# Side-chain substitutions in a minibinder for a RyR domain-containing protein

The target is a RyR domain-containing protein from Adlercreutzia.

Target sequence: MLPFSYSCAAFTASEVECLAILEHRRWLRERQHAGWRYGVMKDVATKRSPYLVPWEELPDRAKEWNRSAVRSIPSLLASVNLAVVK

Starting binder: VSEAERPLAAILRQLSARGFSVLYVAGRGDDGRPVRQRLDARTADPSSVVFSRRLARALRRAFRELDRRR

Folding the sequences together gives this model.
Amino acid sequence: MLPFSYSCAAFTASEVECLAILEHRRWLRERQHAGWRYGVMKDVATKRSPYLVPWEELPDRAKEWNRSAVRSIPSLLASVNLAVVK
Amino acid sequence: VSEAERPLAAILRQLSARGFSVLYVAGRGDDGRPVRQRLDARTADPSSVVFSRRLARALRRAFRELDRRR
């Protein structure tokens, strides 16, 4: 528990979904700007990733990777006495 | 600003711009007393907000694992 008064909550399922989509789109733009393109298998040497697709085409397991990262943000901030508040 | 800080700044911007949550980052001052600080994602330069090296390391850890999978 943080020492400060705050209304801190884990993200709701709707918030997790929205933030996961936004993170994926950020990553797409960053990868494309760096010269990465779609490829059937990930290959750093040729800058290919099978996840360089729109969110709606992303496999469920890869969507969950994004959701999991988003869900971890509040607890990671809490570990250094910081909080997400609304 | 290093490349390692760009995903953090982008996340803070996304959180602020979408209106689902406003990050209110709380920490302690040199005297150990609580200090509250609001992150403003529209000016989001991680070096201009109160981020400890521990915070930056923790957030980079979460996204490093994600990047390894993608």

Every structure and binding outcome here comes from computation, not from experiment.

## Arg20, Phe26, His66

The binder takes arginine in place of Phe20, phenylalanine in place of Ala26 and histidine in place of Leu66. The predicted effect is negative, so the starting design remains the baseline. Loop residue Phe20 originally rests on target Glu15, and Leu66, in helix 3, on target Trp65 and Asn66. The variant cannot be placed reliably, leaving the cause open.

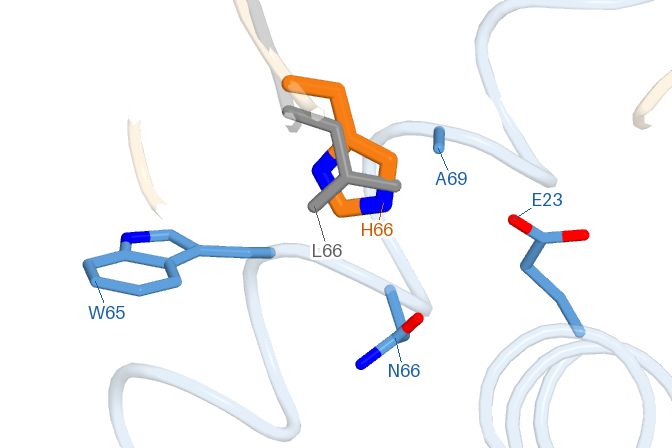
Histidine (orange) in place of Leu66 (gray), with target Trp65 and Asn66 in blue. Throughout, dashed lines are the polar contacts of just the one model drawn; the text counts only contacts that most of the models share.

## Tyr18, Asn20, Ile22

Tyrosine in place of Arg18, asparagine in place of Phe20 and isoleucine in place of Val22 have a neutral predicted effect and are not kept. Asn20 loses target Glu15, while Tyr18, in helix 1, gains target Cys18. That gain and rearranged backbone pairing along strand 1 may offset the loss.

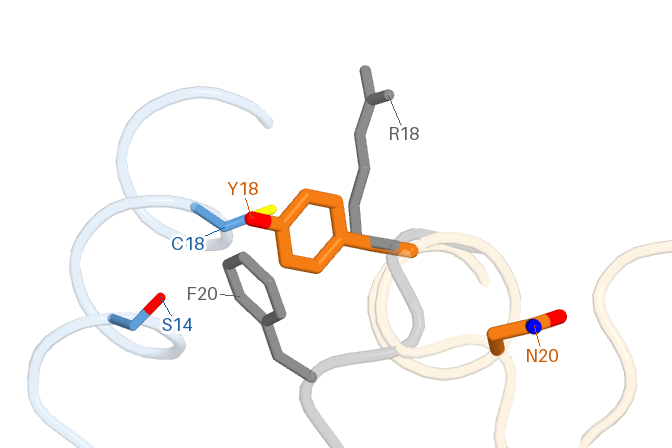
Asparagine in place of Phe20 and tyrosine in place of Arg18, with target Ser14 and Cys18.

## Tyr7, Phe8, Phe24

With tyrosine in place of Pro7, phenylalanine in place of Leu8 and phenylalanine in place of Tyr24, the variant is more likely to bind, by the model, and becomes the baseline. In helix 1, Tyr7 gives up target Arg26, but Phe8 newly reaches target Leu77 and Leu82. In strand 1, Phe24 trades target Val85 for Asn81 and Leu82. Covering these leucines with nonpolar rings plausibly helps.

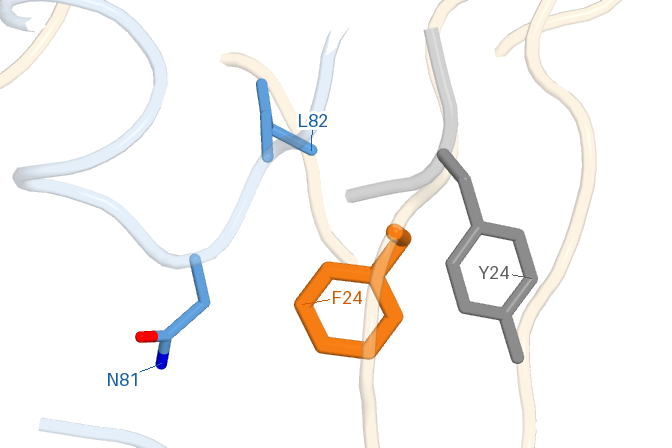
Phenylalanine in place of Tyr24, with target Asn81 and Leu82.

## Tyr17, Ile20, Ile36, Tyr70

This variant has tyrosine in place of both Ala17 and Arg70, and isoleucine in place of both Phe20 and Arg36. The predicted effect is negative. In the baseline, Phe20 lies against target Phe11, Glu15, Val84 and Lys86, and the binder's terminal Arg70 forms a salt bridge with target Glu23. Either loss could matter, but no dependable structure emerges.

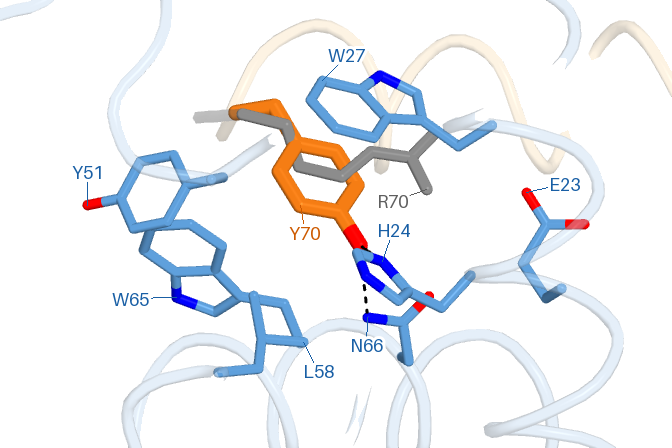
Tyrosine in place of Arg70, with target Glu23 and Trp27.

## Val17, Arg20, Leu70

Valine in place of Ala17, arginine in place of Phe20 and leucine in place of Arg70 make binding less likely, by the model. The same ring and terminal charge are removed, and again the complex is too uncertain to interpret.

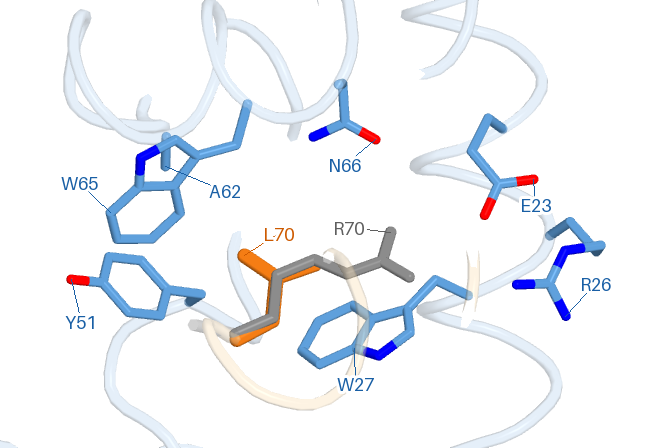
Leucine in place of Arg70, with target Glu23 and Trp27.

## Arg14, Tyr63

For arginine in place of Gln14 and tyrosine in place of Phe63, the predicted effect is positive, and both carry forward. Arg14, in helix 1, keeps target Leu22 but loses a hydrogen bond to target Glu23, which Tyr63 only grazes. These contacts hardly explain the gain, though a new hydrogen bond from binder Arg54 to the backbone of target Ser79 may contribute.

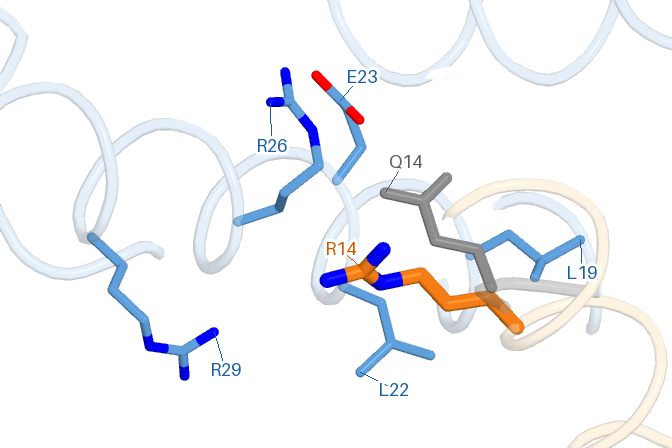
Arginine in place of Gln14, with target Leu22, Glu23 and Arg26.

## Glu13, Trp23, Val44

Next come glutamate in place of Arg13, tryptophan in place of Leu23 and valine in place of Ala44. The model rates binding more likely, making this the baseline. Like leucine, Trp23 in strand 1 pairs its backbone with target Ala83 and leans on target Val85; the other two make no lasting contact. The benefit may be indirect, as binder Val22 gains target Leu77 and binder Leu66 gains target Glu23.

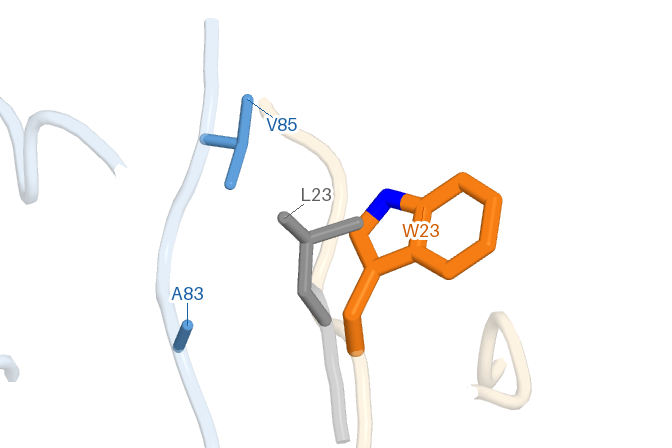
Tryptophan in place of Leu23, with target Ala83 and Val85.

## His24, Ile58, Tyr67, Trp70

Histidine in place of Phe24, isoleucine in place of Ala58, tyrosine in place of Asp67 and tryptophan in place of Arg70 have a strongly negative predicted effect. Tyr67 and Trp70 both meet target Trp27, but the salt bridges from Asp67 to target Arg31 and from Arg70 to target Glu23 disappear. Aromatic packing seems a poor substitute for charge pairing here.

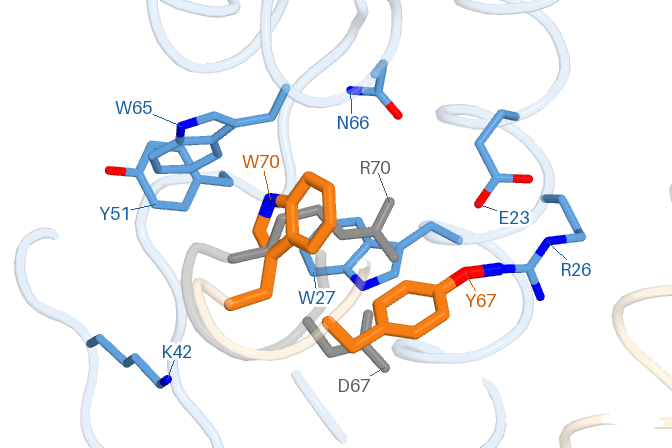
Tryptophan in place of Arg70 and tyrosine in place of Asp67, with target Glu23 and Trp27.

## Ala21, Leu23, Arg45

Alanine in place of Ser21, leucine in place of Trp23 and arginine in place of Asp45 leave predicted binding about level, and the baseline stands. Positions 21 and 23 keep their hydrogen bonds to target Val85 and Ala83, presumably because these use backbone atoms. Loop position 45 stays out of contact.

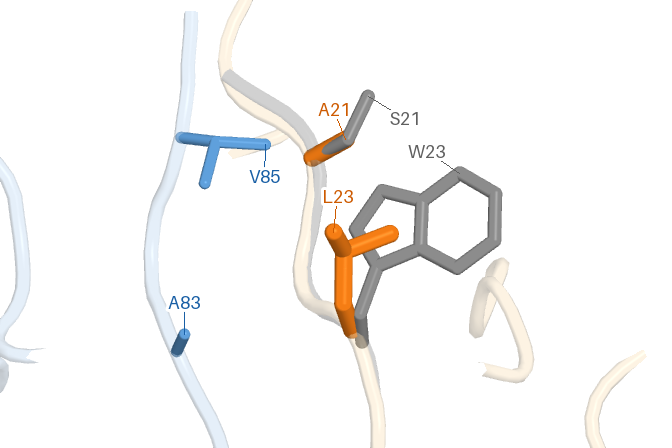
Leucine in place of Trp23 and alanine in place of Ser21, with target Ala83 and Val85.

## Glu14, Val67, Lys69

With glutamate in place of Arg14, valine in place of Asp67 and lysine in place of Arg69, the predicted effect is negative. In the current baseline Arg14 forms a salt bridge with target Glu23, which glutamate cannot do. Val67 forfeits the bridge to target Arg31, and Lys69 leaves target Trp65. Any of these losses could be responsible.

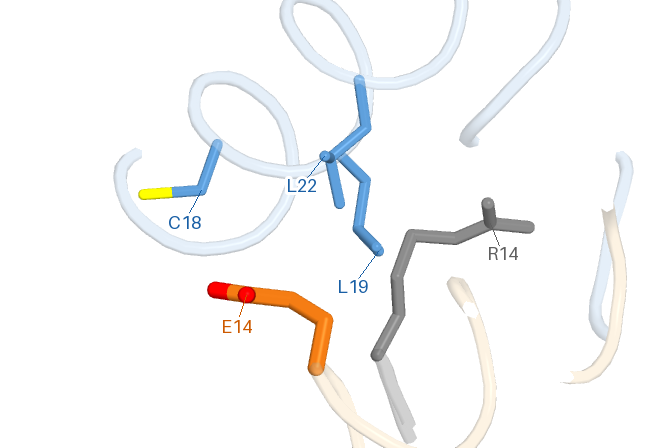
Glutamate in place of Arg14, with target Leu19 and Leu22.

## Lys7, Glu20, Ile23, Leu58

This variant combines lysine in place of Tyr7, glutamate in place of Phe20, isoleucine in place of Trp23 and leucine in place of Ala58. It is far less likely to bind, by the model. Packing gives way to probable repulsion, with Lys7 near target Arg26 and Glu20 near target Glu15. The binder shifts, and its strand pairs differently.

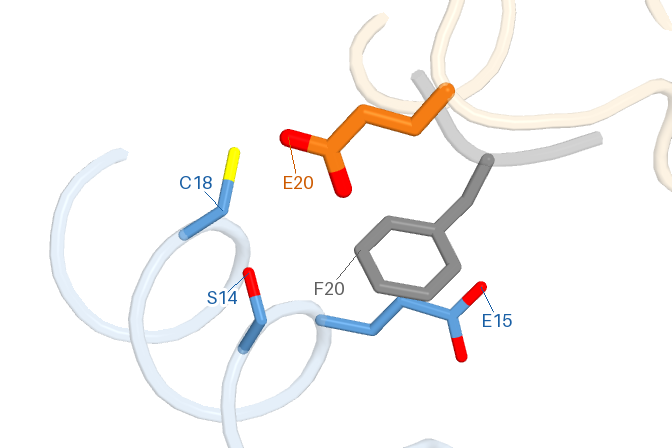
Glutamate in place of Phe20, with target Glu15 and Cys18.

## Ala7, His20

The predicted effect of alanine in place of Tyr7 and histidine in place of Phe20 is strongly negative. Ala7 still touches target Arg26. His20 hydrogen-bonds to target Glu15 but abandons target Phe11 and Val84, suggesting that the polar bond does not repay the lost nonpolar contact.

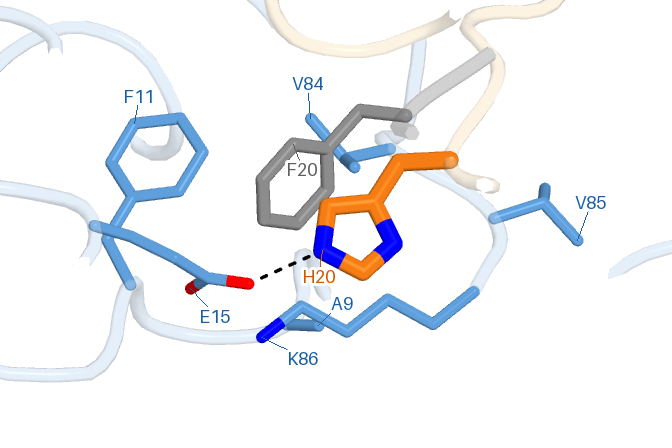
Histidine in place of Phe20, with target Phe11, Glu15 and Val84.

## Glu19, Tyr55, Asn67

Glutamate in place of Gly19, tyrosine in place of Leu55 and asparagine in place of Asp67 make binding much less likely, by the model. Tyr55 retains target Val80, while uncharged Asn67 exchanges the salt bridge with target Arg31 for a backbone hydrogen bond. Glu19 makes no stable contact, though replacing a flexible glycine may strain its loop.

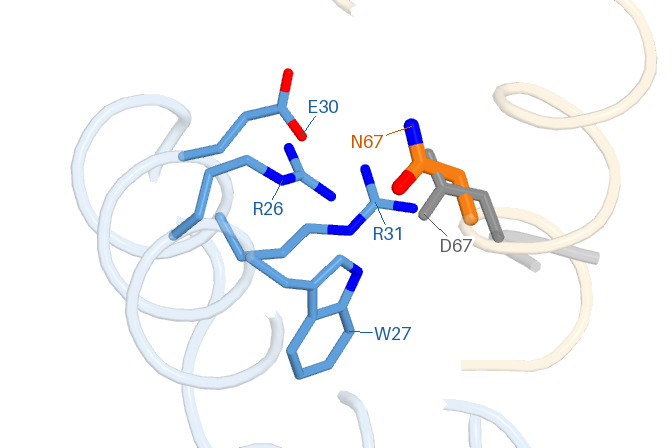
Asparagine in place of Asp67, with target Glu30 and Arg31.

## Leu20, Arg66

Here the binder carries leucine in place of Phe20 and arginine in place of Leu66. The predicted effect is sharply negative. Leu20 preserves the ring's partners except target Glu15, whereas Arg66 leaves target Glu23 and Trp65 for Ala69. A charged group may suit the tryptophan surface poorly, but the substitutions are not tested separately.

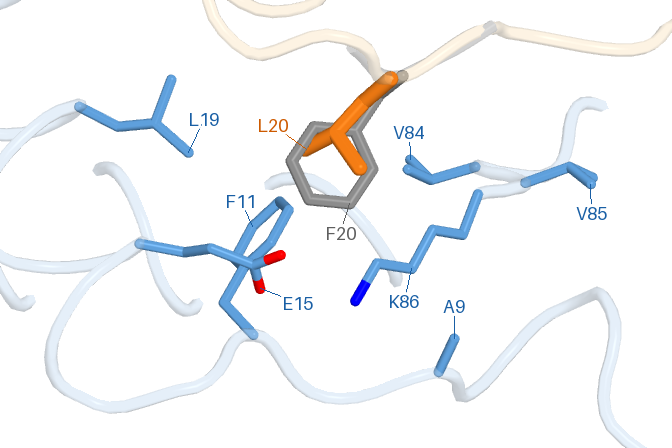
Leucine in place of Phe20, with target Phe11, Val84 and Lys86.

## Glu8, Glu19, Tyr24

With glutamate in place of both Phe8 and Gly19, and tyrosine in place of Phe24, modelled binding is far less likely. Both baseline rings cover target Leu82, where added polarity is plausibly costly, although no trustworthy structure confirms this.

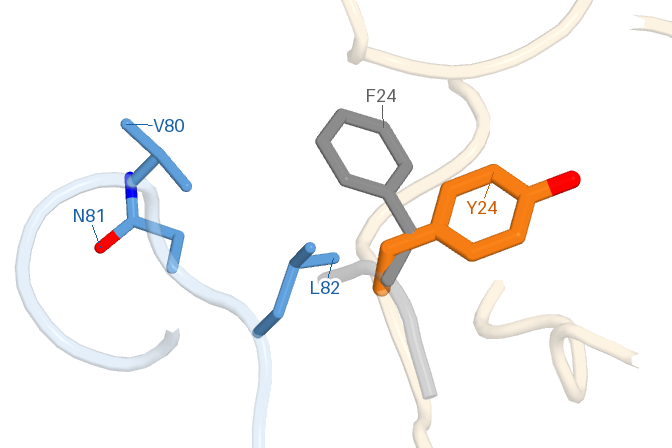
Tyrosine in place of Phe24, with target Asn81 and Leu82.

## Lys59, His70

Lysine in place of Leu59 and histidine in place of Arg70 have a large negative predicted effect. Position 59, in helix 3, only brushes target Leu76 either way. His70 makes a backbone hydrogen bond to target Lys42 but loses target Glu23, Trp27 and Ser49, perhaps because histidine is shorter and mostly uncharged.

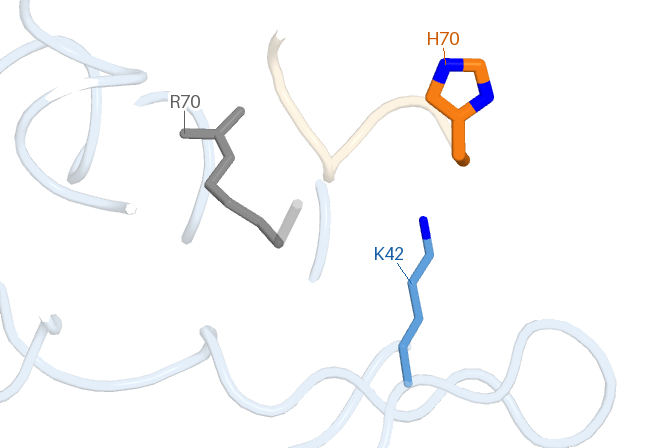
Histidine in place of Arg70, with target Lys42.

## Ile18, His39, Lys63, Tyr69

The substitutions are isoleucine in place of Arg18, histidine in place of Leu39, lysine in place of Tyr63 and tyrosine in place of Arg69. The predicted effect is positive, and all join the baseline. Where tyrosine made no lasting contact, Lys63 in helix 3 forms a salt bridge with target Glu30, despite nearby target Arg26. Ile18 lies against target Glu15 and Leu19, Tyr69 keeps target Trp65, and His39 in strand 2 releases target Leu82. The new charge pair may contribute, but is not isolated.

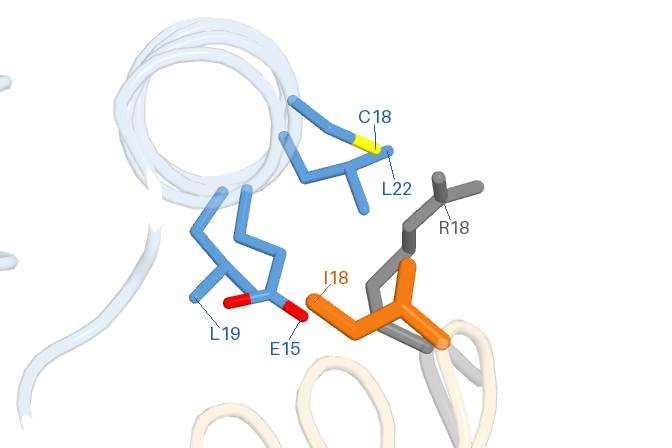
Isoleucine in place of Arg18, with target Glu15 and Leu19.

## Asp3, Gln7, Glu26, Ala55

Aspartate in place of Glu3, glutamine in place of Tyr7, glutamate in place of Ala26 and alanine in place of Leu55 leave the variant far less likely to bind, by the model. Asp3 and Glu26 do not engage the target. Gln7 loses target Arg26, and the small Ala55 in helix 3 scarcely reaches target Val80, so thinner packing is a likely cause.

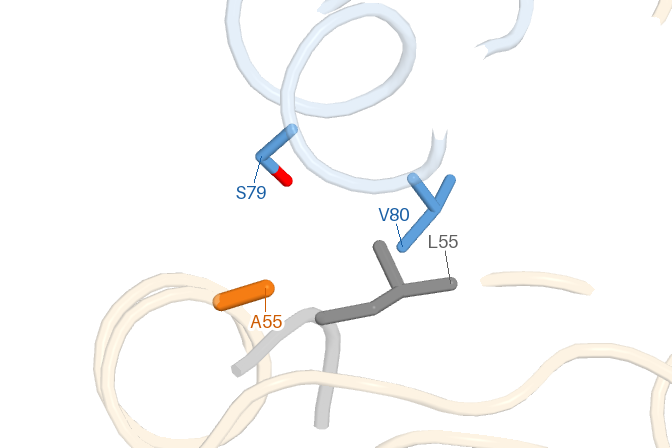
Alanine in place of Leu55, with target Ser79 and Val80.

## Asn14, Tyr63, Met70

With asparagine in place of Arg14, tyrosine in place of Lys63 and methionine in place of Arg70, the predicted effect is negative. Met70 nestles among target Trp27, Tyr51 and Trp65, and Tyr63 hydrogen-bonds to target Glu30. These contacts apparently cannot replace the salt bridges to target Glu23 and Glu30.

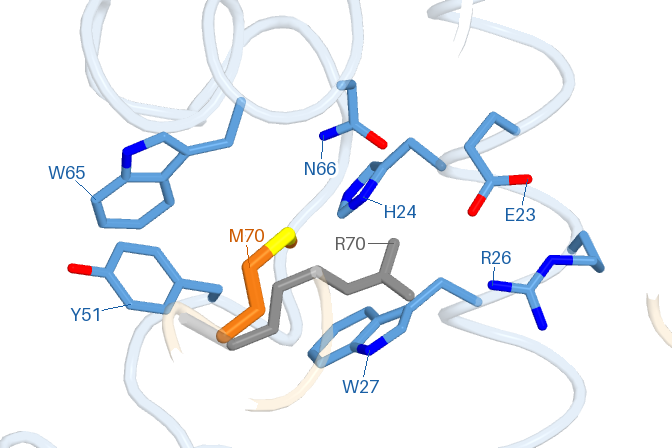
Methionine in place of Arg70, with target Trp27, Tyr51 and Trp65.

## What the target asks of a binder

The best design is the baseline completed by Ile18, His39, Lys63 and Tyr69. It retains Tyr7, Phe8, Glu13, Arg14, Trp23, Phe24 and Val44 and is far more likely to bind than the start, by the model.

Final binder: VSEAERYFAAILERLSAIGFSVWFVAGRGDDGRPVRQRHDARTVDPSSVVFSRRLARALRRAKRELDRYR

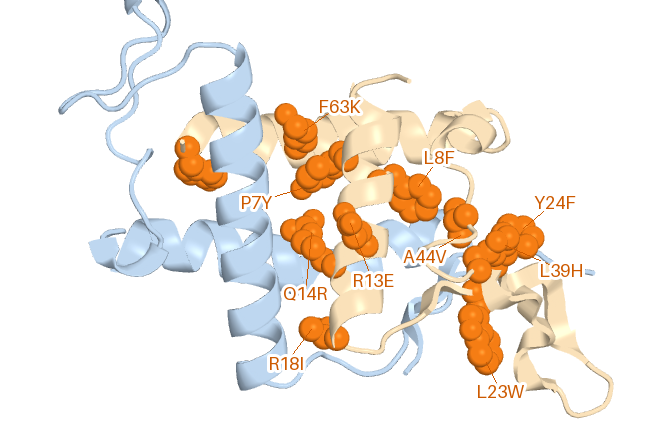
The final complex, with the target pale blue, the binder pale orange and substituted side chains as orange spheres.

Because substitutions always come in groups, preferences at single positions are inferences. The predictions favor nonpolar side chains on the target's nonpolar patches: binder Phe8 and Phe24 on target Leu82, binder Leu55 on target Val80, and binder Leu66 on target Trp65. They also favor binder Tyr7 against target Arg26 and binder Phe20 against target Phe11 and Val84, although Asn20 is tolerated alongside Tyr18 and Ile22. Strand 1 pairs with target Asn81, Ala83 and Val85 through its backbone, allowing some side-chain freedom at binder positions 21 and 23.

Along the target's charged helix, the predictions favor long, positive side chains: binder Arg14 and Arg70 for target Glu23, and binder Lys63 for target Glu30. They disfavor variants that replace binder Arg70 or Asp67, even when new packing appears, and those that put glutamate at binder positions 8, 14, 19 or 20.